The chemical problem at this site is to cover a largely nonpolar surface while accommodating the charged side chains beside it. The target is a bacterial polymerase nucleotidyl transferase domain-containing protein, which here presents aromatic and aliphatic groups on loops and helices, along with a lysine and an aspartate on strands. Every statement about binding below comes from a computed assessment of a modelled structure, and nothing was measured.

Target sequence: MQPLFGLRTEELDIIRGILETAGPELERVAVFGSRAQGNYRPNSDLDLVLYGPLDEKSADRLWTLFQESPLPFSVDVKRYSAIVYLPLRQHIDQVAKPLFVHSAEGWVAEHDPDAAGAYHD

Starting antibody Fv: VH: QITLKESGPTLVKPTQTLTLTCTFSGFSLDLQDVNVSWIRQPPGKALEWLASILWLNIKFNNPSLKSRLTVTKDTSKNQVVLTMTNMDPVDTATYYCARGTEEDNYGVYDYVWGQGTLVTVSS VL: DIQMTQSPSSLSTSVGDRVTITCRASQGISNNLAWYQQKPGKAPKLLIYAASNLQSGVASRFSGSGSGTDFTFTISSLQPEDVATYFCQQKSSSPSTFGQGTKLEIK

A model of the two together, with the target as the first chain:
């Protein structure tokens, strides 16, 4: 098992379980911030960007589930479609790395090839 | 409730480095929820955006000045610091810091401005 | 860079008159436009955000409209305290840019 953005297997399972509560409007989830860039500590926040036509209420519910979860770090969620400031959107496009993609088999974790090739936790 | 105040030198010689500090009062110590922009106004001229630092320390600099500008947050002091290298007389201006929140279109609008500080660049 | 062309550059009118100031972006900016009031020796004050939304605590005689490239700022009935310079700003793309301003006077 390779650590995905410094996340333990049990933490990934918790995150997947929360994402499974989302409707089909949530299409994929990526990591940005320090965990995407590899300069994080174990207790660093997890910064997620949510892709798809999900509304603010759906994103707020996911945020609440993350705050109520047993994860040992804070989770911040942002809707990509709500980012109207073009320089911020371009920044996220450059740095965000896939975490989970919704498929016919459910939420599938994606391996970060930069993390596997560039360094090892 | 939240106020901002710019501080730093008012007179700088050409080629020197300017350091300005924006100090926040009347809010929580966590700058993660606060976006800060630096804007200047040369006497009698239009405002010019210099740089912004958003929540999570995401930074943007004006491309025409990008190599000269550094912006950082110091959460322990409730401060945001602008450093501008290689000052020239054309950089004479009133310098402002301004803030927004991450909820307001992710830092598109600056709702609270400091009073400004005039920086003169002269031999 | 997106240039913001503001007109008129100055305007003199009477108390109670309707004032209209326009701002044109060189490229589409959707509704990502703000209007500011600046009095001599003071920092700018945000009046209108997202082209048409009145900032909290701002008088209802101020309004904004438009999207894309053409934007209008209106004072429905000019008051003596409205003497100022007015600026538009886009923050849709980097660098954020301001109009040159419209100096508004009473007379």
């Amino acid at each position: 098992m390779q650590p995905l953005f410094g996340l333990r297997t049990e933490e990934l399972d918790i995150i997947r379980g929360i994402l499974e509560t989302a409707g089909p409007e949530l299409e994929r989830v990526a990591v940005f911030g320090s965990r995407a860039q590899g300069n994080y500590r174990p207790n660093s926040d997890l910064d997620l960007v949510l892709y798809g036509p999900l509304d603010e209420k759906s994103a707020d519910r996911l945020w609440t589930l993350f705050q109520e979860s047993p994860l040992p770090f804070s989770v911040d969620v942002k809707r990509y479609s709500a980012i109207v400031y073009l320089p911020l959107r371009q920044h996220i496009d450059q740095v965000a790395k896939p975490l989970f993609v919704h498929s016919a088999e459910g939420w599938v974790a994606e391996h970060d090839p930069d993390a596997a090739g560039a360094y090892h936790d | 409730q939240i106020t901002l105040k710019e501080s730093g030198p008012t007179l700088v010689k050409p080629t020197q480095t300017l350091t300005l500090t924006c100090t926040f009062s009347g809010f929580s110590l966590d700058l993660q929820d606060v976006n800060v922009s630096w804007i200047r106004q040369p006497p009698g001229k239009a405002l010019e955006w210099l740089a912004s630092i958003l929540w999570l320390n995401i930074k943007f600099n004006n491309p025409s000045l990008k190599s000269r500008l550094t912006v950082t947050k110091d959460t322990s002091k409730n401060q945001v610091v602008l450093t501008m290298t290689n000052m020239d007389p054309v950089d004479t201006a009133t310098y402002y810091c301004a803030r927004g929140t991450e909820e307001d279109n992710y830092g598109v609008y600056d709702y609270v401005w400091g009073q400004g500080t005039l920086v003169t660049v002269s031999s | 860079d997106i240039q913001m062309t503001q007109s008129p550059s100055s305007l003199s009118t009477s108390v109670g008159d309707r004032v209209t100031i326009t701002c044109r972006a060189s490229q589409g900016i959707s509704n990502n436009l703000a209007w500011y009031q600046q009095k001599p020796g003071k920092a700018p004050k945000l009046l209108i955000y997202a082209a048409s939304n009145l900032q909290s605590g701002v008088a209802s005689r101020f309004s904004g409209s438009g999207s894309g490239t053409d934007f209008t700022f209106t004072i429905s009935s000019l008051q003596p305290e409205d003497v100022a310079t007015y600026f538009c700003q886009q923050k849709s793309s980097s660098p954020s840019t301001f109009g040159q301003g419209t100096k508004l006077e009473i007379k």

Residues are numbered sequentially along each chain, not by an antibody scheme. The starting design met the target mainly through heavy-chain CDR-H2 and CDR-H3, with light-chain K91 of CDR-L3 resting on target Y85. Each mutant was compared with the reference, meaning the best design up to that point.

## Heavy-chain F60L

Heavy-chain F60L lowered predicted affinity. In CDR-H2, the phenylalanine had lain against target Y85, P87, L88 and H91. Leucine is also nonpolar, but probably could not span that patch as a flat ring did. The mutant could not be placed reliably on the target, so its own contacts were unknown.

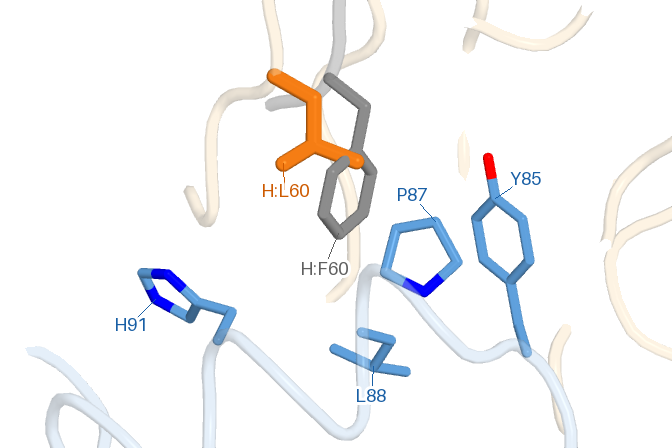
Heavy-chain F60L, with the old side chain in gray, the new one in orange, and target Y85, P87, L88 and H91 in blue. Each close-up shows one of several predicted models, with close polar atoms joined by dashes; some don't hold up in repeat predictions, and the text doesn't count them.

## Heavy-chain Y106E + light-chain K91L

The pair heavy-chain Y106E + light-chain K91L ranked about level with the reference and was not kept. The CDR-H3 tyrosine had covered target K78, A82 and L88, while the lysine had touched target Y85. No dependable model of the complex emerged, and the tie could have meant either two harmless substitutions or opposing effects.

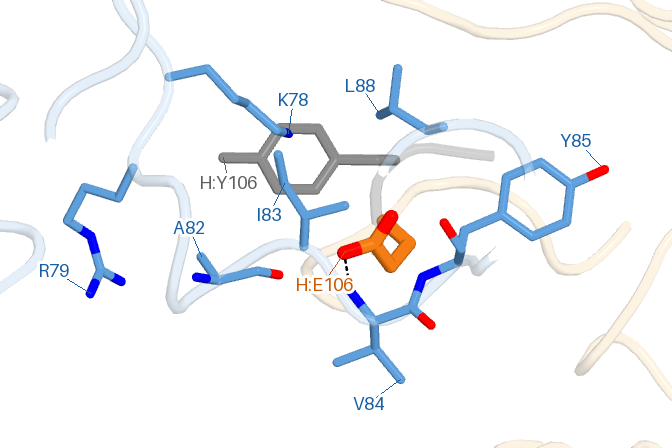
Heavy-chain Y106E near target K78, A82, Y85 and L88.

## Heavy-chain I58L

With heavy-chain I58L, the antibody was predicted to bind more weakly. This CDR-H2 isoleucine had rested against target H91. Leucine has the same volume but branches farther from the backbone, so the loss suggested that shape mattered here, although the mutant's binding geometry was uncertain.

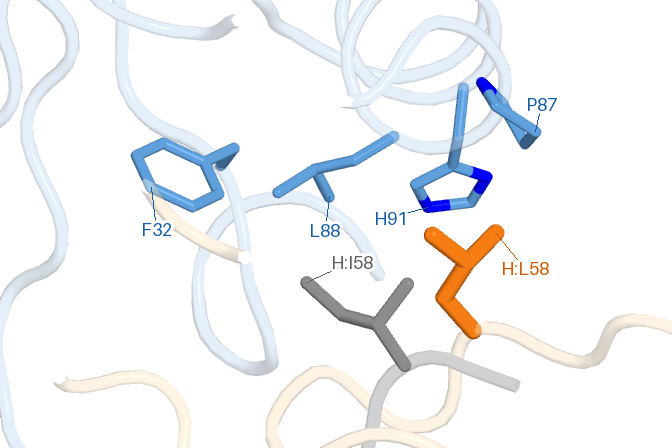
Heavy-chain I58L with target F32, P87, L88 and H91.

## Heavy-chain E102R

The charge reversal heavy-chain E102R ranked lower. The glutamate, in CDR-H3, had formed a salt bridge with target K78. Arginine would remove that attraction and could bring two positive charges together, a plausible explanation that no trustworthy structure was available to check.

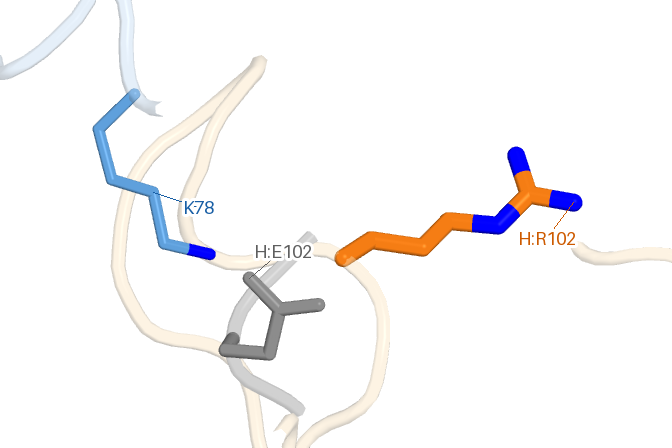
Heavy-chain E102R beside target K78.

## Heavy-chain L54V + F60E

Predicted affinity fell with heavy-chain L54V + F60E. Both original residues had touched target L88, and the phenylalanine also reached target Y85, P87 and H91. Valine shortened one side chain and glutamate brought charge to a mostly nonpolar patch. Either could have hurt, and the new contacts remained unresolved.

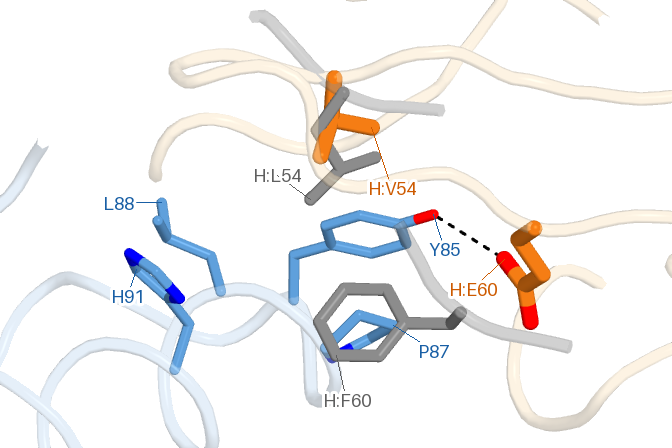
Heavy-chain L54V + F60E with target Y85, P87, L88 and H91.

## Heavy-chain V108Y

Heavy-chain V108Y was predicted to bind more weakly. The compact CDR-H3 valine had sat against target Y85, a ring also bordered by heavy-chain F60 and light-chain K91. There may have been too little room for tyrosine, though the modelling settled on no clear arrangement.

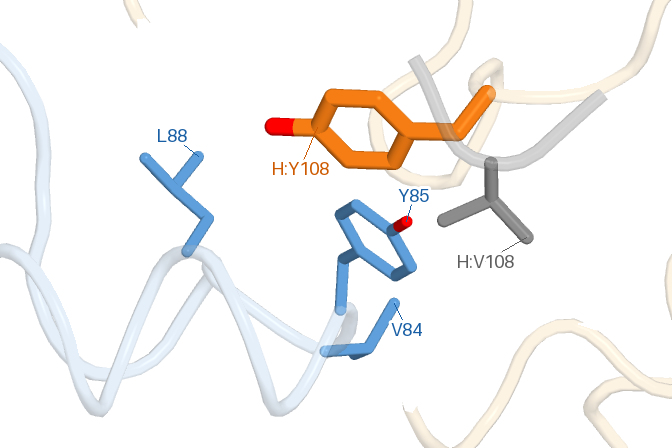
Heavy-chain V108Y, overlaid on the reference pose, near target V84, Y85 and L88.

## Heavy-chain Y106E

On its own, heavy-chain Y106E ranked lower. Glutamate might in principle pair with target K78, but it would poorly replace a ring lying against that residue and target A82 and L88. Its actual placement was uncertain. Since the earlier double mutant had tied, light-chain K91L apparently offset the loss, but it was never tested alone.

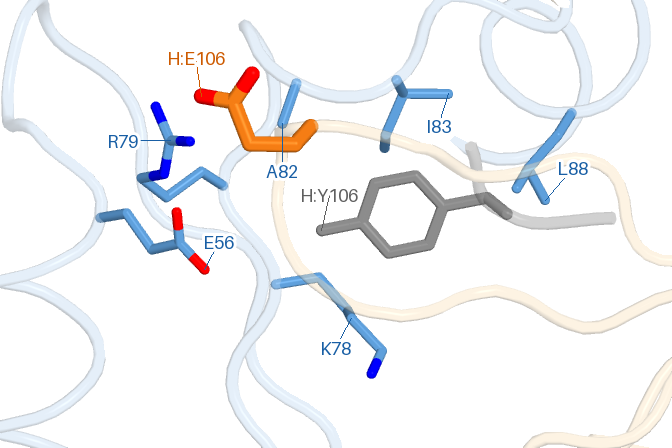
Heavy-chain Y106E, superimposed on the reference pose, with target K78, A82, I83 and L88.

## Light-chain S92Y

Light-chain S92Y raised predicted affinity and became the reference. The CDR-L3 serine had only grazed target L86 and P87. Tyrosine packed against target L86, and the two residues shared a backbone-to-backbone hydrogen bond. Light-chain N32 also gained packing with target V84 and a hydrogen bond to its backbone, while heavy-chain F60 lost contact with target H91. The larger side chain probably covered the leucine and helped seat the light chain along this stretch.

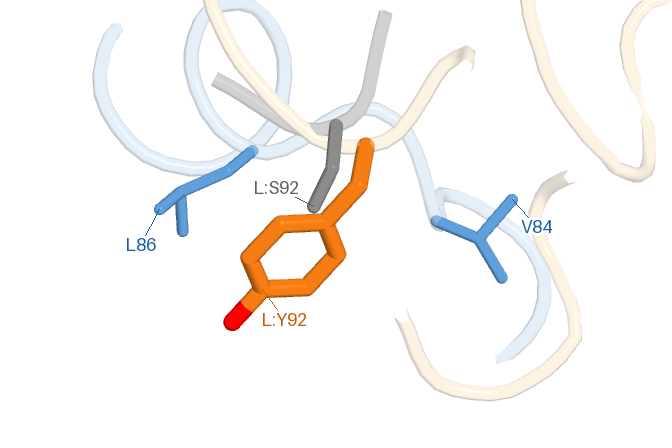
Light-chain S92Y beside target V84 and L86.

## Light-chain S93R + S94T

Light-chain S93R + S94T ranked below the new reference. Both serines had lain at the fringe of target Y85 and P87. Threonine stayed similarly peripheral, whereas arginine packed against target L86, and heavy-chain I58 picked up target L88. However, light-chain Y92 lost its backbone hydrogen bond and light-chain N32 lost both interactions with target V84. The added packing seemingly did not repay the disturbance.

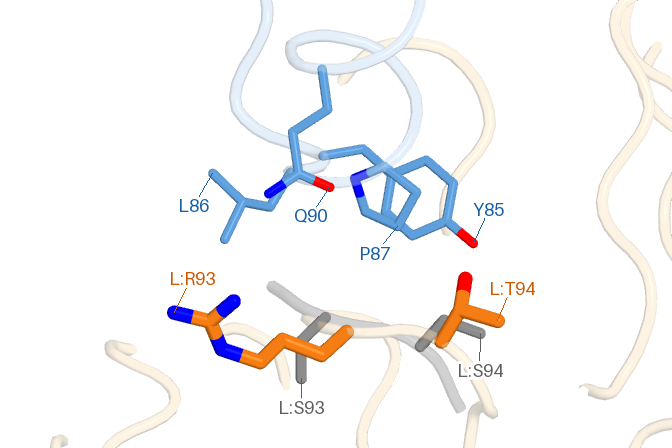
Light-chain S93R + S94T with target Y85, L86, P87 and Q90.

## Heavy-chain G107S + light-chain S93T

The mutant heavy-chain G107S + light-chain S93T was predicted to bind more tightly, and both substitutions were carried forward. Their own contacts did not explain why. The glycine had skimmed target V84 and Y85, and its replacement made no consistent contact. The threonine only brushed target Y85, L86 and P87, much like the serine before it.

Elsewhere, heavy-chain N105 gained a hydrogen bond to target K78, while light-chain N32 lost its bond to the target V84 backbone. Both substitutions restrict backbone freedom and may have adjusted loop shape, but neither could be credited alone.

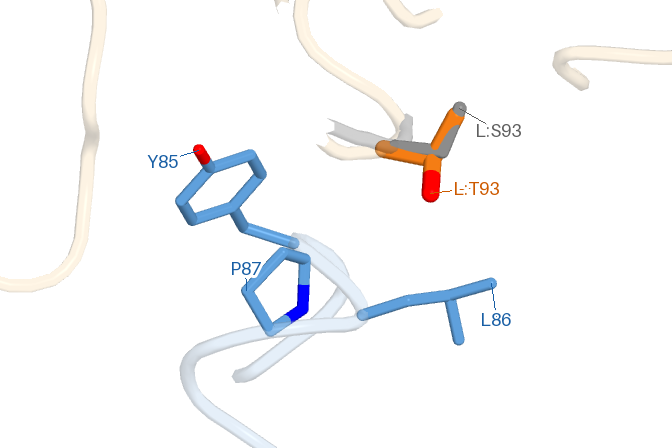
Light-chain S93T near target Y85, L86 and P87.

## Heavy-chain I58L + light-chain T93S

Predicted affinity dropped sharply with heavy-chain I58L + light-chain T93S. Leucine still met target H91, and the restored serine remained marginal to the interface. The losses appeared at other positions: heavy-chain W55 left target F32, and heavy-chain N105 no longer hydrogen-bonded to target K78. Heavy-chain I58L had already ranked lower alone, so it probably contributed, and the reversion may have added to the cost.

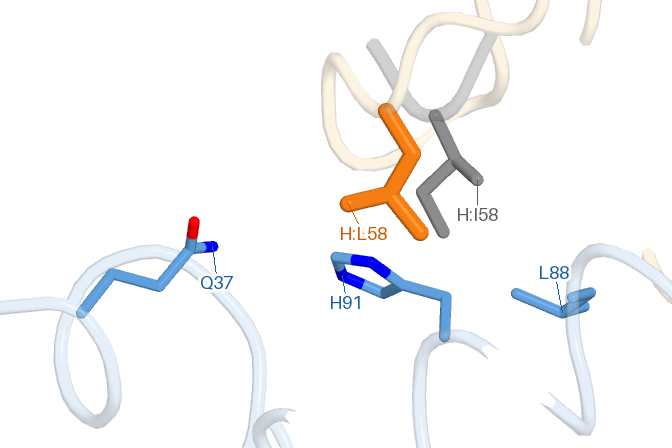
Heavy-chain I58L with target Q37, L88 and H91.

## Heavy-chain L54G

Heavy-chain L54G ranked far lower. The leucine had made a nonpolar contact with target L88, and without it no convincing complex was obtained. Glycine removes the whole side chain and frees the backbone, so it may have both left a gap and loosened the loop carrying heavy-chain W55 and L56.

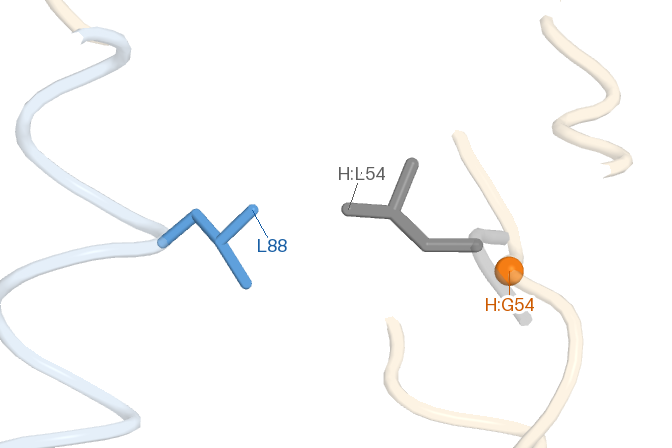
Heavy-chain L54G, laid over the reference pose, beside target L88.

## Heavy-chain L56K + Y106Q

Weaker binding was predicted for heavy-chain L56K + Y106Q. The leucine had packed against target F32 and D47. Lysine kept the latter contact and formed salt bridges with target D45 and D47, but gave up the aromatic ring. Glutamine touched target A82 and I83, where tyrosine had touched K78 and A82. The new ion pairs may not have repaid the lost packing and the cost of stripping water from polar groups, though the two substitutions' effects could not be separated.

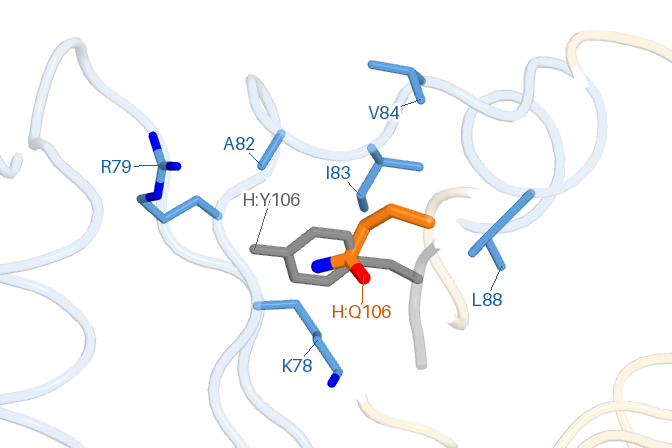
Heavy-chain Y106Q among target K78, A82, I83 and L88.

## Light-chain S94P

Light-chain S94P gave much lower predicted affinity. Proline lay against target Y85 and P87, which serine had hardly reached, and heavy-chain Y106 gained contact with target F32. Yet heavy-chain L54 parted from target L88, and heavy-chain W55 from target F32 and K78. The rigid proline may have reshaped CDR-L3 and shifted the antibody, gaining local contact at the expense of CDR-H2.

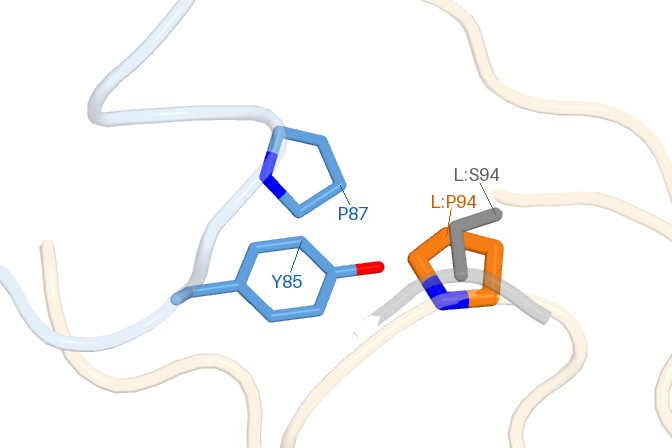
Light-chain S94P beside target Y85 and P87.

## Light-chain Y92K

The light-chain Y92K mutant ranked lower. Lysine preserved both the packing against target L86 and the backbone hydrogen bond, so the contacts alone did not account for the result. A broad ring probably covered the leucine better than a flexible, charged chain could.

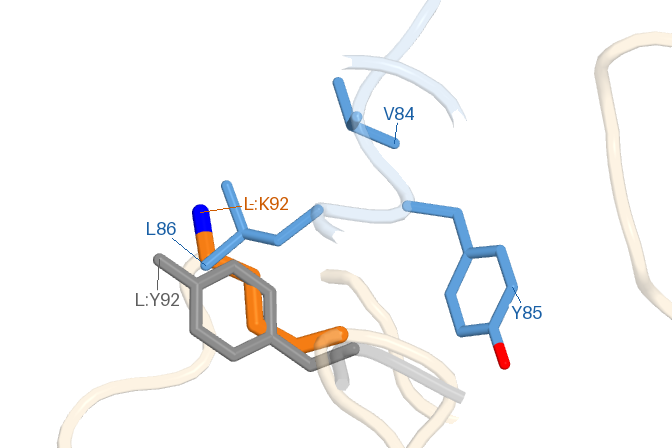
Light-chain Y92K with target V84, Y85 and L86.

## Heavy-chain Y106L

Heavy-chain Y106L was predicted to bind more tightly and became the reference. Leucine retained the tyrosine's contacts with target K78 and A82 and added target I83. Alongside the glutamate and glutamine mutants, this suggested that the position favored nonpolar bulk without requiring a ring. A branched hydrocarbon would suit alanine, isoleucine and the aliphatic stem of lysine.

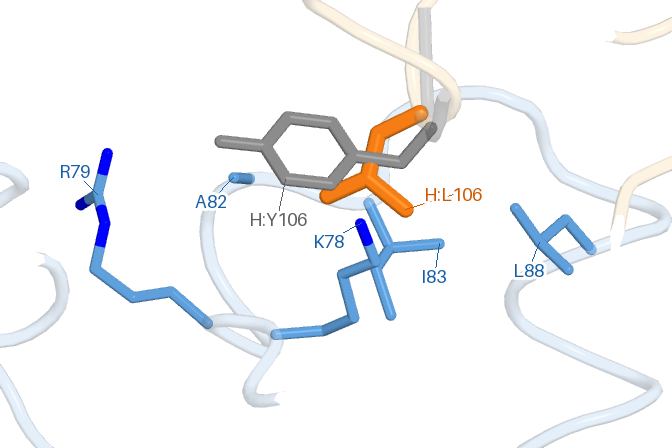
Heavy-chain Y106L among target K78, R79, A82, I83 and L88.

## Light-chain S94T

Light-chain S94T left predicted affinity essentially unchanged and was not adopted. In this reference the serine rested against target P87, and threonine did the same, with no evident benefit from its extra methyl group. That tolerance pointed to arginine as the likelier problem in light-chain S93R + S94T, although the backgrounds differed.

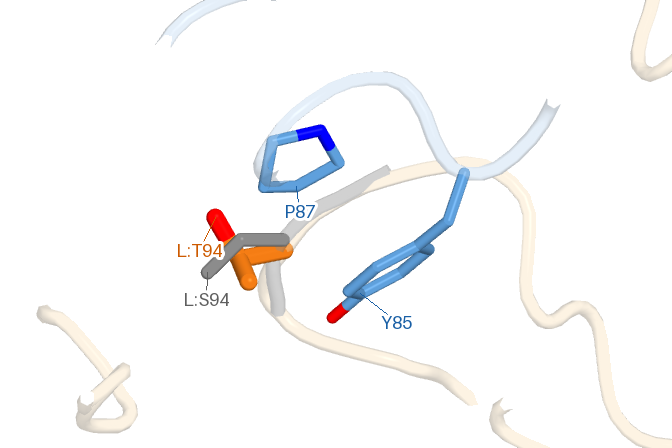
Light-chain S94T near target Y85 and P87.

## The best design and what the target favors

The best design carried heavy-chain Y106L + G107S and light-chain S92Y + S93T. It ranked far higher than the start, and its interface was modelled with confidence.

Final sequence: VH: QITLKESGPTLVKPTQTLTLTCTFSGFSLDLQDVNVSWIRQPPGKALEWLASILWLNIKFNNPSLKSRLTVTKDTSKNQVVLTMTNMDPVDTATYYCARGTEEDNLSVYDYVWGQGTLVTVSS VL: DIQMTQSPSSLSTSVGDRVTITCRASQGISNNLAWYQQKPGKAPKLLIYAASNLQSGVASRFSGSGSGTDFTFTISSLQPEDVATYFCQQKYTSPSTFGQGTKLEIK

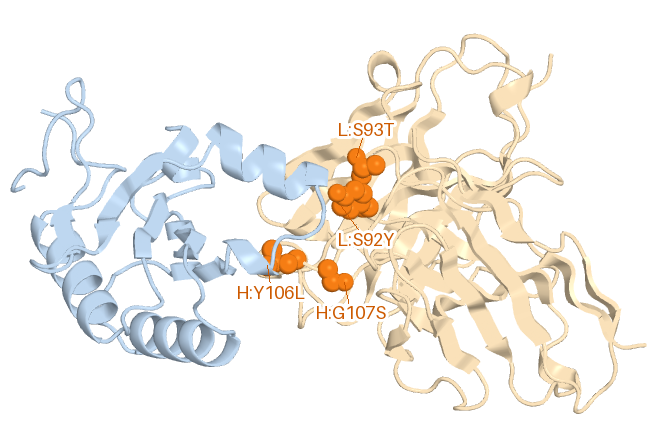
The whole final complex, with the target in pale blue, the antibody in pale orange, and side chains that differ from the start as orange spheres.

The predictions favored a nonpolar CDR-H2 core, with heavy-chain L54 on target L88, heavy-chain W55 across target F32, K78 and L88, and heavy-chain L56 on target F32 and D47. Shape counted too: heavy-chain I58 against target H91 and the heavy-chain F60 ring against target Y85 and P87 each outranked leucine. In CDR-H3 they favored leucine at heavy-chain 106, compact valine at 108 and glutamate over arginine at 102, with heavy-chain N105 hydrogen-bonding to target K78.

On the light chain, the preference was for tyrosine at 92 covering target L86, and a small serine or threonine at 94 beside target P87. Heavy-chain S107 and light-chain T93 were favored as a pair despite little direct contact. The predictions argued against glycine at heavy-chain 54, proline at light-chain 94 and, in general, charge in place of nonpolar packing. New contacts offered no assurance of higher predicted affinity when established ones were lost in exchange.